# Shaping a nanobody interface against a bacterial YlxR domain protein

The starting design is a nanobody (VHH) modelled against a bacterial YlxR domain-containing protein.

Target sequence: MTVNSKNLPQRTCIACRQVRGKKALIRLVKTEKGIVEIDVLAKKPGRGAYLCPQKTCWESALRKDRLDYALRTRLRDDNRQALREYGRNLEES

Starting nanobody: EVQLLESGGGEVQPGGSLRLSCAASGFTIGEYQTSWYRQAPGKQREWVSTINIKGRTSYAESVKGRFTISRDNAKNTLYLQMSSLRAEDTAVYYCARLDLRESGESIPITLVWGQGTLVTVKP

The two are predicted to dock like this:
Amino acid sequence: MTVNSKNLPQRTCIACRQVRGKKALIRLVKTEKGIVEIDVLAKKPGRGAYLCPQKTCWESALRKDRLDYALRTRLRDDNRQALREYGRNLEES
Amino acid sequence: EVQLLESGGGEVQPGGSLRLSCAASGFTIGEYQTSWYRQAPGKQREWVSTINIKGRTSYAESVKGRFTISRDNAKNTLYLQMSSLRAEDTAVYYCARLDLRESGESIPITLVWGQGTLVTVKP
């Protein structure tokens, strides 16, 4: 096999702790106002957290303050509610 | 422009059934993840059921087997069929749209809410 030694960026899911290619994970980023967004292109500067696009990982990260801790912020209730909604119909692992 | 309008609420006896409707305007219902939430008096609004763009459904444990979410793209309407209703199902029911765009930039995830429809299950 002649495939290059890959220099592809990898990140760790904050819920299941598996290491995956950056593009296989969803990046969440804190804005300066403490509102968490999905960073679709994974290009925003700042502290980010990564999650598998899987229901169990999203439930785990949002059930406790794991995401809050990873991003050094306290999620507002409406922000948390919308993030939970996003996770409701992700794939089961 | 974007509106969600719930209807179909009312009074019902325990064990009864109701069908809630959520008429969407300003967007196509099948292009967004949509959901039902409810709020009982003095309680926080809680999630009931979600249907995603691909048509996959999920339910809160308290309503599994009794409630069914569905949509009709021709009528641009989301539904919640409720059966085996109990007193604890009494609440104002809201439909919601998950507002997530896939543009090249991040956006806040938000929920767009309807005005609600009251379901009362008599004791």
């Amino acid at each position: 096999m002649t495939v290059n030694s890959k220099n592809l960026p990898q990140r760790t899911c904050i819920a299941c702790r598996q290491v995956r290619g950056k593009k296989a994970l969803i990046r969440l980023v804190k804005t300066e106002k403490g509102i968490v967004e999905i960073d679709v292109l994974a290009k925003k500067p700042g502290r980010g957290a990564y999650l598998c696009p899987q229901k169990t990982c999203w439930e785990s990260a949002l059930r406790k303050d794991r995401l809050d801790y990873a991003l050094r912020t306290r999620l507002r209730d409406d922000n948390r509610q919308a993030l939970r909604e996003y996770g409701r119909n992700l794939e089961e692992s | 422009e974007v509106q969600l309008l719930e209807s179909g609420g009312g009074e019902v006896q325990p064990g009864g059934s109701l069908r809630l409707s959520c008429a969407a305007s300003g967007f196509t219902i099948g292009e967004y993840q949509t959901s039902w939430y409810r709020q009982a008096p003095g309680k926080q609004r809680e999630w009931v059921s979600t249907i995603n763009i691909k048509g996959r459904t999920s339910y809160a444990e308290s309503v599994k087997g009794r409630f069914t979410i569905s949509r009709d793209n021709a009528k641009n309407t989301l539904y919640l069929q409720m059966s085996s209703l109990r007193a604890e199902d009494t609440a104002v029911y809201y439909c919601a749209r998950l507002d997530l765009r896939e543009s090249g930039e991040s956006i806040p995830i938000t929920l767009v809410w309807g005005q609600g429809t009251l379901v009362t299950v008599k004791p």

Numbering runs sequentially along each chain and follows no antibody scheme. All structures and outcomes here are computed predictions, unverified by measurement.

The nanobody sits against a target helix bearing Gln81, Ala82, Glu85, Tyr86, Arg88 and Asn89. Binder residues Gln33, Ser35, Tyr37 and Thr50 hydrogen-bond to the target's Glu85, while Leu98, Leu100, Ile109 and Leu111 of the binder's CDR3 loop lay nonpolar side chains along the helix. CDR3 also reaches a target strand around Glu37 and Ile38.

Each variant is made from, and compared with, the current lead, which at first is the starting design.

## Ser35Phe

Problem: Ser35, in the binder's CDR1, hydrogen-bonds to target Glu85. How does a phenylalanine fare in its place?

Solution: The variant ranks lower. The ring rests against Glu85 without a hydrogen bond, and binder Asn52 loses its packing against target Asn89. A bulky, nonpolar group is probably a poor neighbor for this carboxylate.

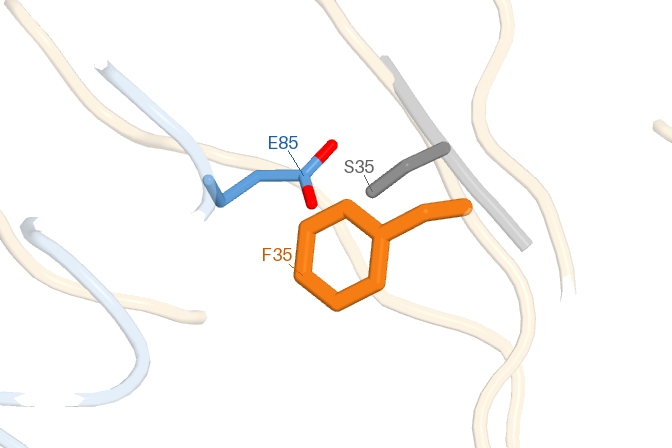
Ser35Phe beside target Glu85, with the old side chain in gray, the new one in orange and the target in blue. These views use one predicted model apiece and draw its polar contacts as dashes; the text goes by what most predictions agree on, which may be fewer bonds.

## Gln33Tyr

Problem: Gln33, also in CDR1, hydrogen-bonds to the backbone and side chain of target Glu85. What happens with tyrosine?

Solution: The mutation is computed to be strongly unfavorable. No reliable placement of the binder emerges, so new contacts cannot be assigned. A rigid ring probably cannot reproduce the bonding geometry of glutamine's flexible amide.

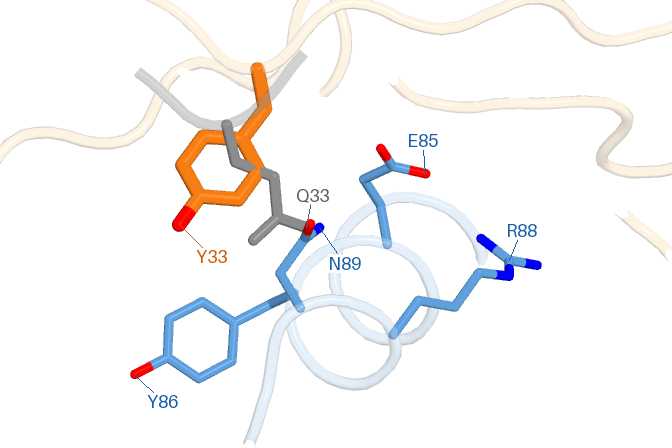
Gln33Tyr with target Glu85, Tyr86, Arg88 and Asn89.

## Ser103Thr

Problem: Ser103, in CDR3, has no lasting contact with the target. What does threonine's extra methyl group do?

Solution: The modelled interface improves, and Ser103Thr enters the current lead. Threonine makes no lasting contact either, and binder Asn52 stops packing against target Asn89, so the contacts do not explain the gain.

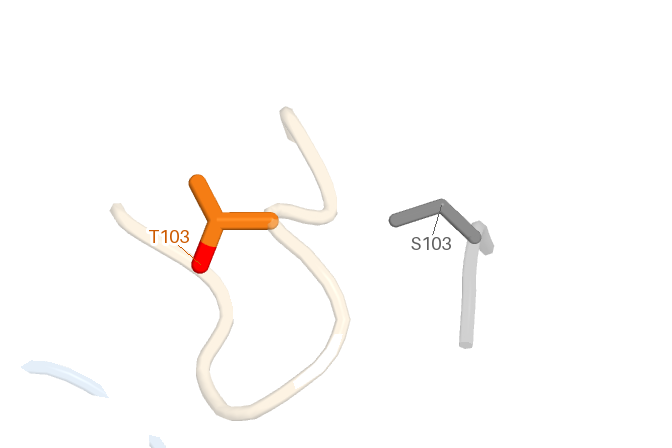
Ser103Thr, with the old binder overlaid on the new pose and no target residue near enough to draw.

## Ser35Arg

Problem: In the current lead, binder Ser35 only grazes target Glu85. What follows from placing arginine there?

Solution: Binding is predicted to diminish sharply. Instead of pairing with Glu85, arginine lies against target Asp78 and hydrogen-bonds to its backbone. Binder Glu105 gains contact with target Leu41, but binder Gln33 loses its bond to the Glu85 backbone, and binder Tyr37 lets go of target Gln81 and Arg88. As with phenylalanine, a large side chain seems to disturb its neighbors.

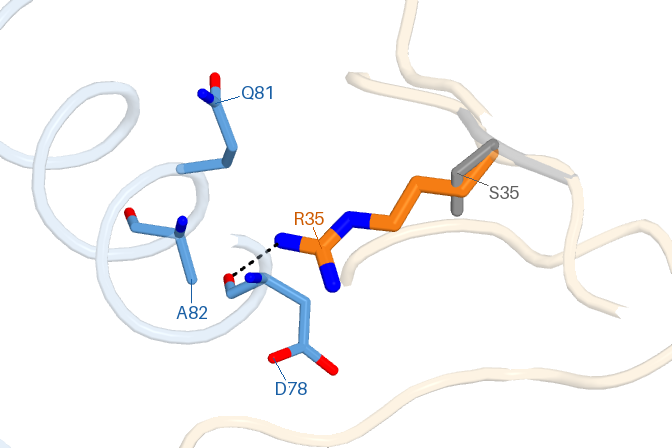
Ser35Arg with target Asp78, Gln81 and Ala82, the old binder overlaid on the new pose.

## Thr50Ala

Problem: Thr50, in CDR2, both hydrogen-bonds to target Glu85 and packs against it. What is the effect of trimming it to alanine?

Solution: This variant ranks far lower. Alanine scarcely reaches Glu85, and the hydrogen bond from binder Asn52 to target Asn89 disappears. Binder Ser35 picks up a bond to Glu85, but that apparently cannot make up for the missing hydroxyl and packing surface.

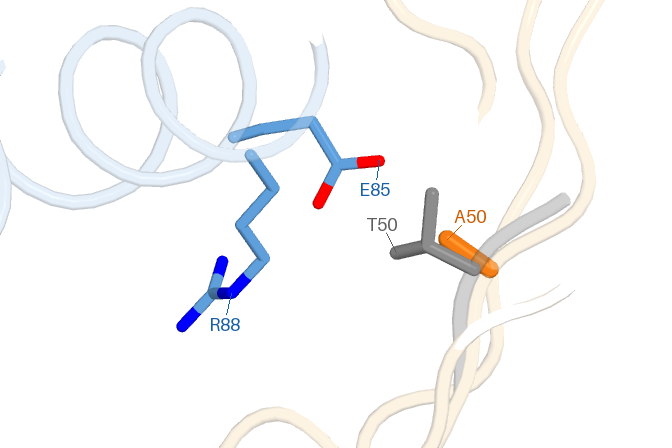
Thr50Ala with target Glu85 and Arg88.

## Leu111Val

Problem: Leu111, in CDR3, lies across Gln81, Ala82 and Glu85 of the target helix. How does the shorter valine compare?

Solution: Valine is expected to reduce affinity greatly. It keeps only the contact with Ala82. Elsewhere, binder Ser35, Asn52 and Ser106 gain contacts, while binder Tyr37 loses its hydrogen bond to target Arg88. Leucine's reach across a turn of the helix is probably what matters.

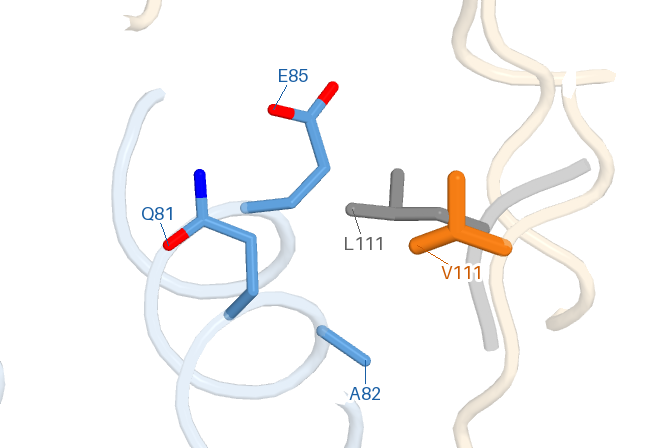
Leu111Val with target Gln81, Ala82 and Glu85.

## Ile109Thr

Problem: Ile109, in CDR3, nestles among target Ile38, Ala82 and Tyr86, where strand meets helix. What does threonine do here?

Solution: The modelled interface deteriorates. Threonine hydrogen-bonds to the backbone of target Val36 and touches Ala82 and Leu83, but gives up Ile38 and Tyr86, and several contacts shift elsewhere. The new bond probably does not repay the loss of nonpolar packing in this hydrophobic patch.

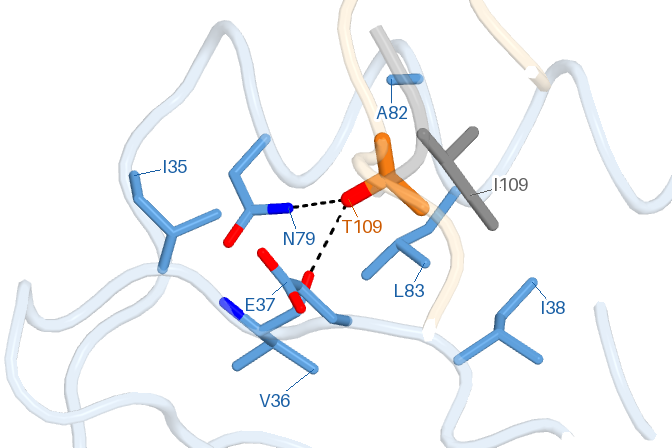
Ile109Thr with nearby target residues, including Val36, Ile38, Ala82 and Leu83.

## Leu98Lys

Problem: Leu98, in CDR3, rests against target Glu85 and Tyr86. How does a positively charged lysine fare beside them?

Solution: The change is computed to be highly unfavorable, and the binder's position is too uncertain to read contacts from. Despite the nearby acid, the site may depend on leucine's compact, branched, nonpolar shape.

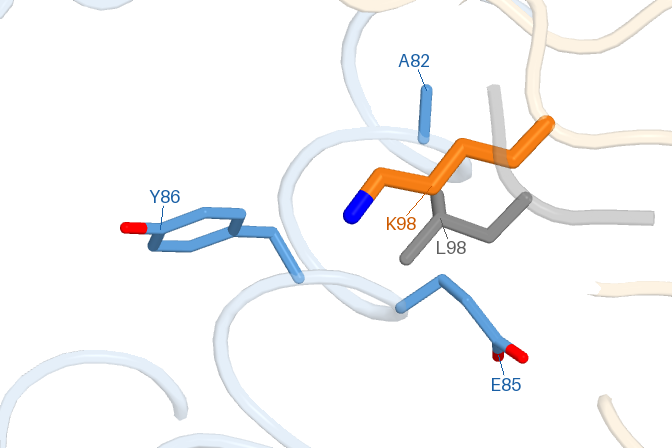
Leu98Lys with target Ala82, Glu85 and Tyr86.

## Ile107Glu

Problem: The backbone of Ile107, in CDR3, hydrogen-bonds to that of target Ile38, and the residue leans on target Val40. What happens with glutamate?

Solution: Glutamate is predicted to diminish binding. The backbone pairing and the Val40 contact vanish, leaving only a brush with target Glu37, and contacts along the helix rearrange. An acid probably suits neither the nonpolar Val40 nor a target strand that already carries Glu37 and Asp39.

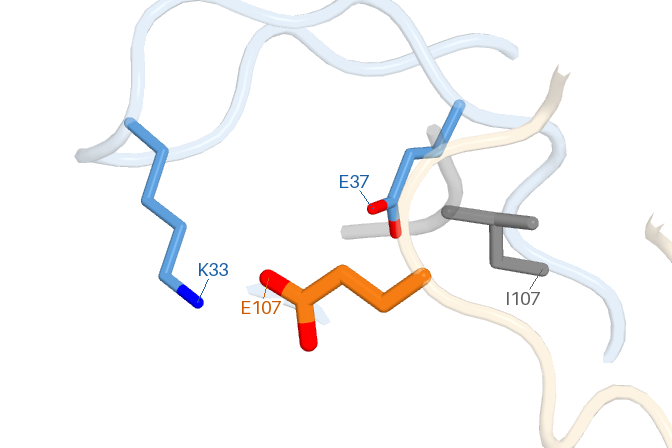
Ile107Glu with target Lys33 and Glu37, the old binder overlaid on the new pose.

## Leu111Phe

Problem: Binder Leu111 covers target Gln81, Ala82 and Glu85. What does the larger phenylalanine make of the same site?

Solution: It ranks lower, though the drop is smaller than with valine. The ring keeps leucine's partners and binder Gln33 gains packing against Glu85, but the binder's framework residue Trp113 loses Gln81. Phenylalanine appears to have enough reach, with bulk that may hinder a neighbor.

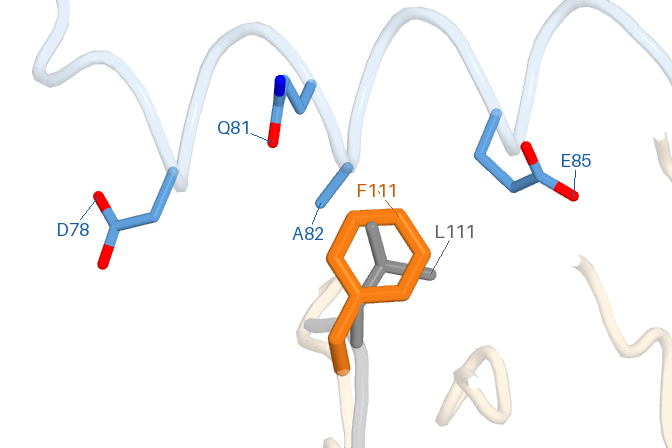
Leu111Phe with target Asp78, Gln81, Ala82 and Glu85.

## Leu111Asn

Problem: Asparagine resembles leucine in outline but is polar. How does it fare in place of binder Leu111, against target Gln81, Ala82 and Glu85?

Solution: Asparagine is expected to reduce affinity severely, and the model settles on no trustworthy arrangement of the complex. Taken with valine and phenylalanine, this suggests that the position needs both nonpolar character and roughly leucine's dimensions.

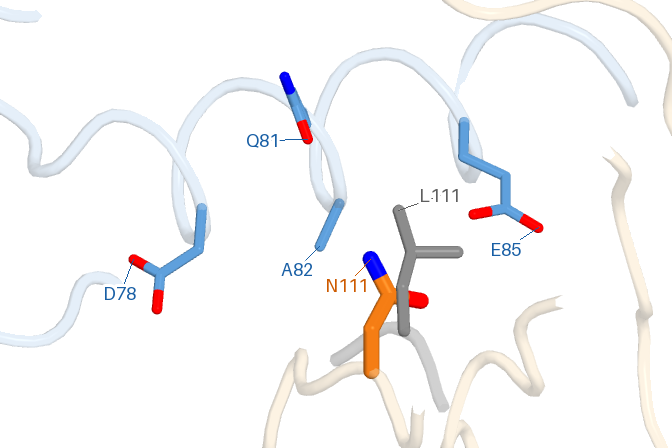
Leu111Asn with target Asp78, Gln81, Ala82 and Glu85.

## Arg101Ser

Problem: Arg101, in CDR3, makes no persistent contact with the target. What comes of exchanging it for a small, neutral serine?

Solution: The ranking is essentially unchanged, and the current lead keeps arginine. Serine does not engage the target either, which suggests that size and charge here matter little to the interface.

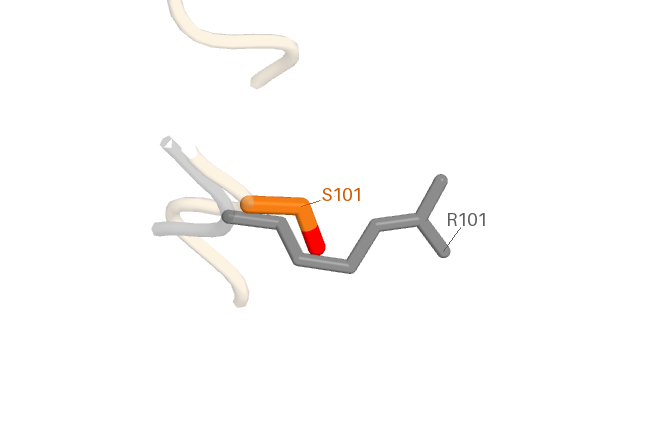
Arg101Ser, with no target residue near enough to draw.

## Leu98Met

Problem: Binder Leu98 packs against target Glu85 and Tyr86. How does methionine, also nonpolar but unbranched, compare?

Solution: The modelled interface deteriorates markedly. Methionine touches the same residues and binder Ser35 gains a bond to Glu85, but binder Asn52 loses its bond to target Asn89 and binder Ser106 leaves target Lys44. These shifts do not clearly account for so large a drop. Since lysine also fares badly, leucine's branched shape is a plausible requirement.

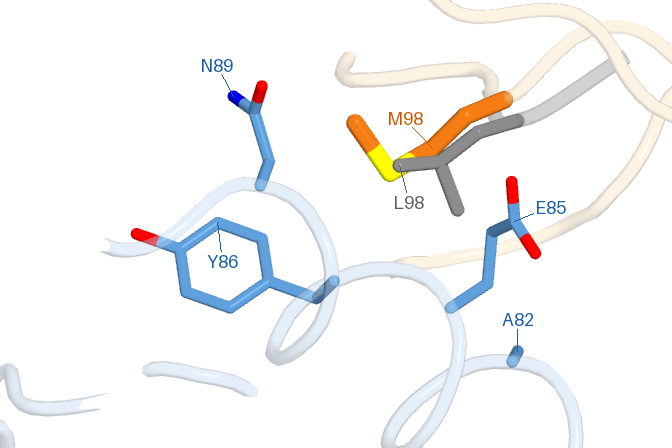
Leu98Met with target Ala82, Glu85, Tyr86 and Asn89.

## Gly104Arg

Problem: Gly104, in CDR3, has no stable contact with the target. What happens when it becomes arginine?

Solution: The variant ranks higher, so Gly104Arg joins Ser103Thr in the current lead. Arginine only skims Val40 and Leu41 in a target loop. Binder Ile107 gains packing against target Ile38, while binder Tyr37, Asn52 and Ser106 lose contacts. Replacing a flexible glycine may steady CDR3 beside the strand, though the contacts alone leave the cause open.

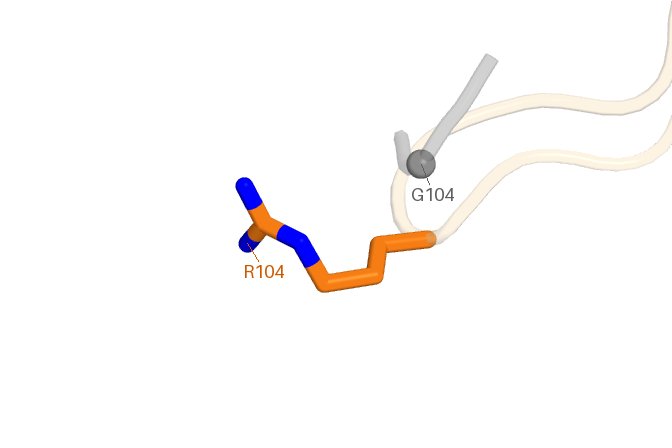
Gly104Arg, with no target residue close enough to be shown.

## Pro108Arg

Problem: In the current lead, Pro108 of CDR3 makes only glancing contact with target Glu37. What does arginine do at this position?

Solution: It is predicted to boost binding, and Pro108Arg is carried forward. Arginine forms a salt bridge with Glu37 and lies against target Ile35, while binder Asn52 regains its hydrogen bond to target Asn89. The side chain likely suits this surface because its charged tip can meet the acid while its hydrocarbon stem offers packing.

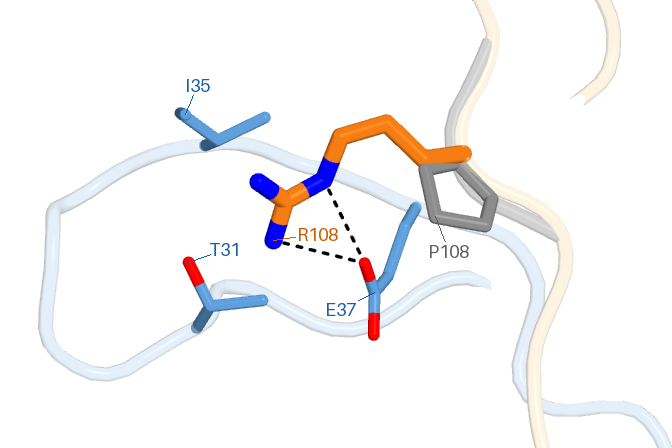
Pro108Arg with target Thr31, Ile35 and Glu37.

## Thr50Tyr

Problem: Binder Thr50 still hydrogen-bonds to target Glu85 and rests against it. How does tyrosine, with its hydroxyl much farther out, compare?

Solution: The change is computed to be about neutral, and threonine stays. Tyrosine switches to target Arg88, packing against it and bonding to its backbone. Binder Ser35 gains a bond to Glu85, while binder Leu98 loses target Tyr86. Unlike alanine, tyrosine seems to replace the contacts it removes with others of similar worth.

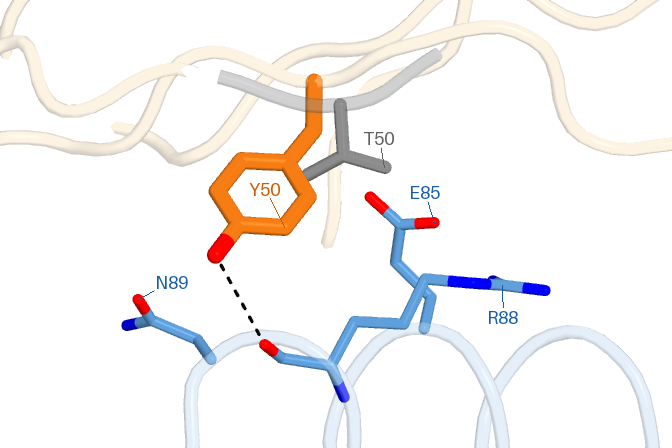
Thr50Tyr with target Glu85, Arg88 and Asn89.

## Glu105Arg

Problem: The backbone of Glu105, in CDR3, hydrogen-bonds to that of target Val40. What is the effect of reversing its charge with arginine?

Solution: Expected affinity stays about the same, and the current lead keeps glutamate. Arginine makes the same backbone bond, which probably explains why the swap matters so little.

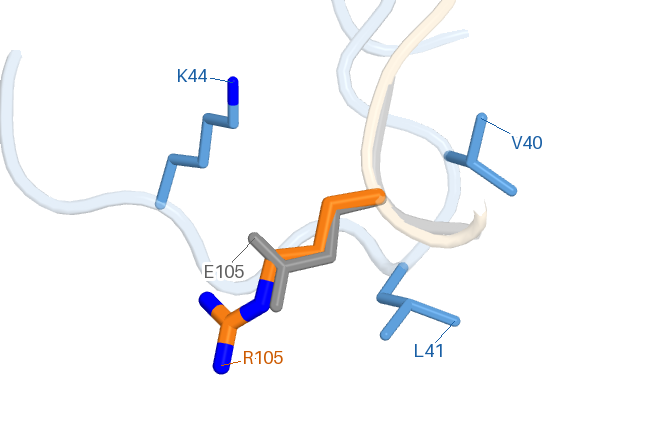
Glu105Arg with target Val40, Leu41 and Lys44.

## Ser103Thr+Gly104Arg+Pro108Arg

The best design overall carries Ser103Thr+Gly104Arg+Pro108Arg, all in CDR3. It ranks far higher than the starting design, and its interface is predicted with confidence.

Final nanobody: EVQLLESGGGEVQPGGSLRLSCAASGFTIGEYQTSWYRQAPGKQREWVSTINIKGRTSYAESVKGRFTISRDNAKNTLYLQMSSLRAEDTAVYYCARLDLRETRESIRITLVWGQGTLVTVKP

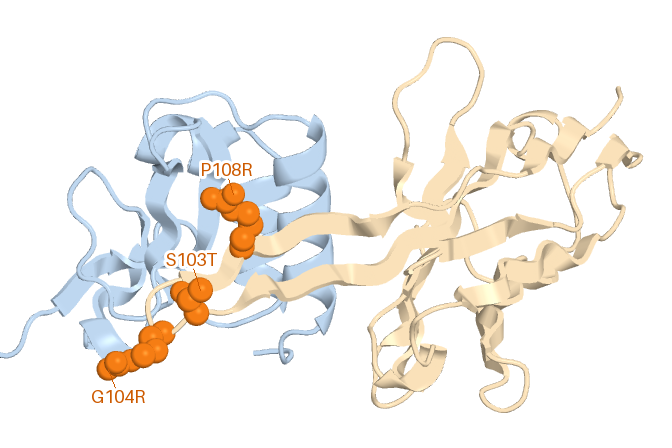
The whole final complex, with the target in pale blue, the binder in pale orange and the side chains that differ from the start as orange spheres.

## What this target wants from a binder

On the target helix, the predictions favor neutral hydrogen-bonding partners around Glu85, supplied by binder Gln33, Tyr37 and Thr50, with a small serine at binder position 35. Position 50 appears to need a side chain that engages the helix, and threonine or tyrosine serves. Beside this polar cluster, the predictions favor branched nonpolar residues: leucine at binder positions 98 and 111, and isoleucine at 109.

Along the target strand and its adjoining loop, the favored binder pairs its backbone through positions 105 and 107, keeps a nonpolar Ile107 against target Ile38 and Val40, and offers Arg108 to target Glu37. Binder Thr103 and Arg104 are also preferred, for less evident reasons, while positions 101 and 105 tolerate the mutations tried.

The predictions argue against bulky residues at binder position 35, tyrosine at 33, alanine at 50, and polar or charged replacements at 98, 107, 109 and 111. At 98 and 111, even the nonpolar alternatives tried rank lower, so shape appears to matter alongside hydrophobicity.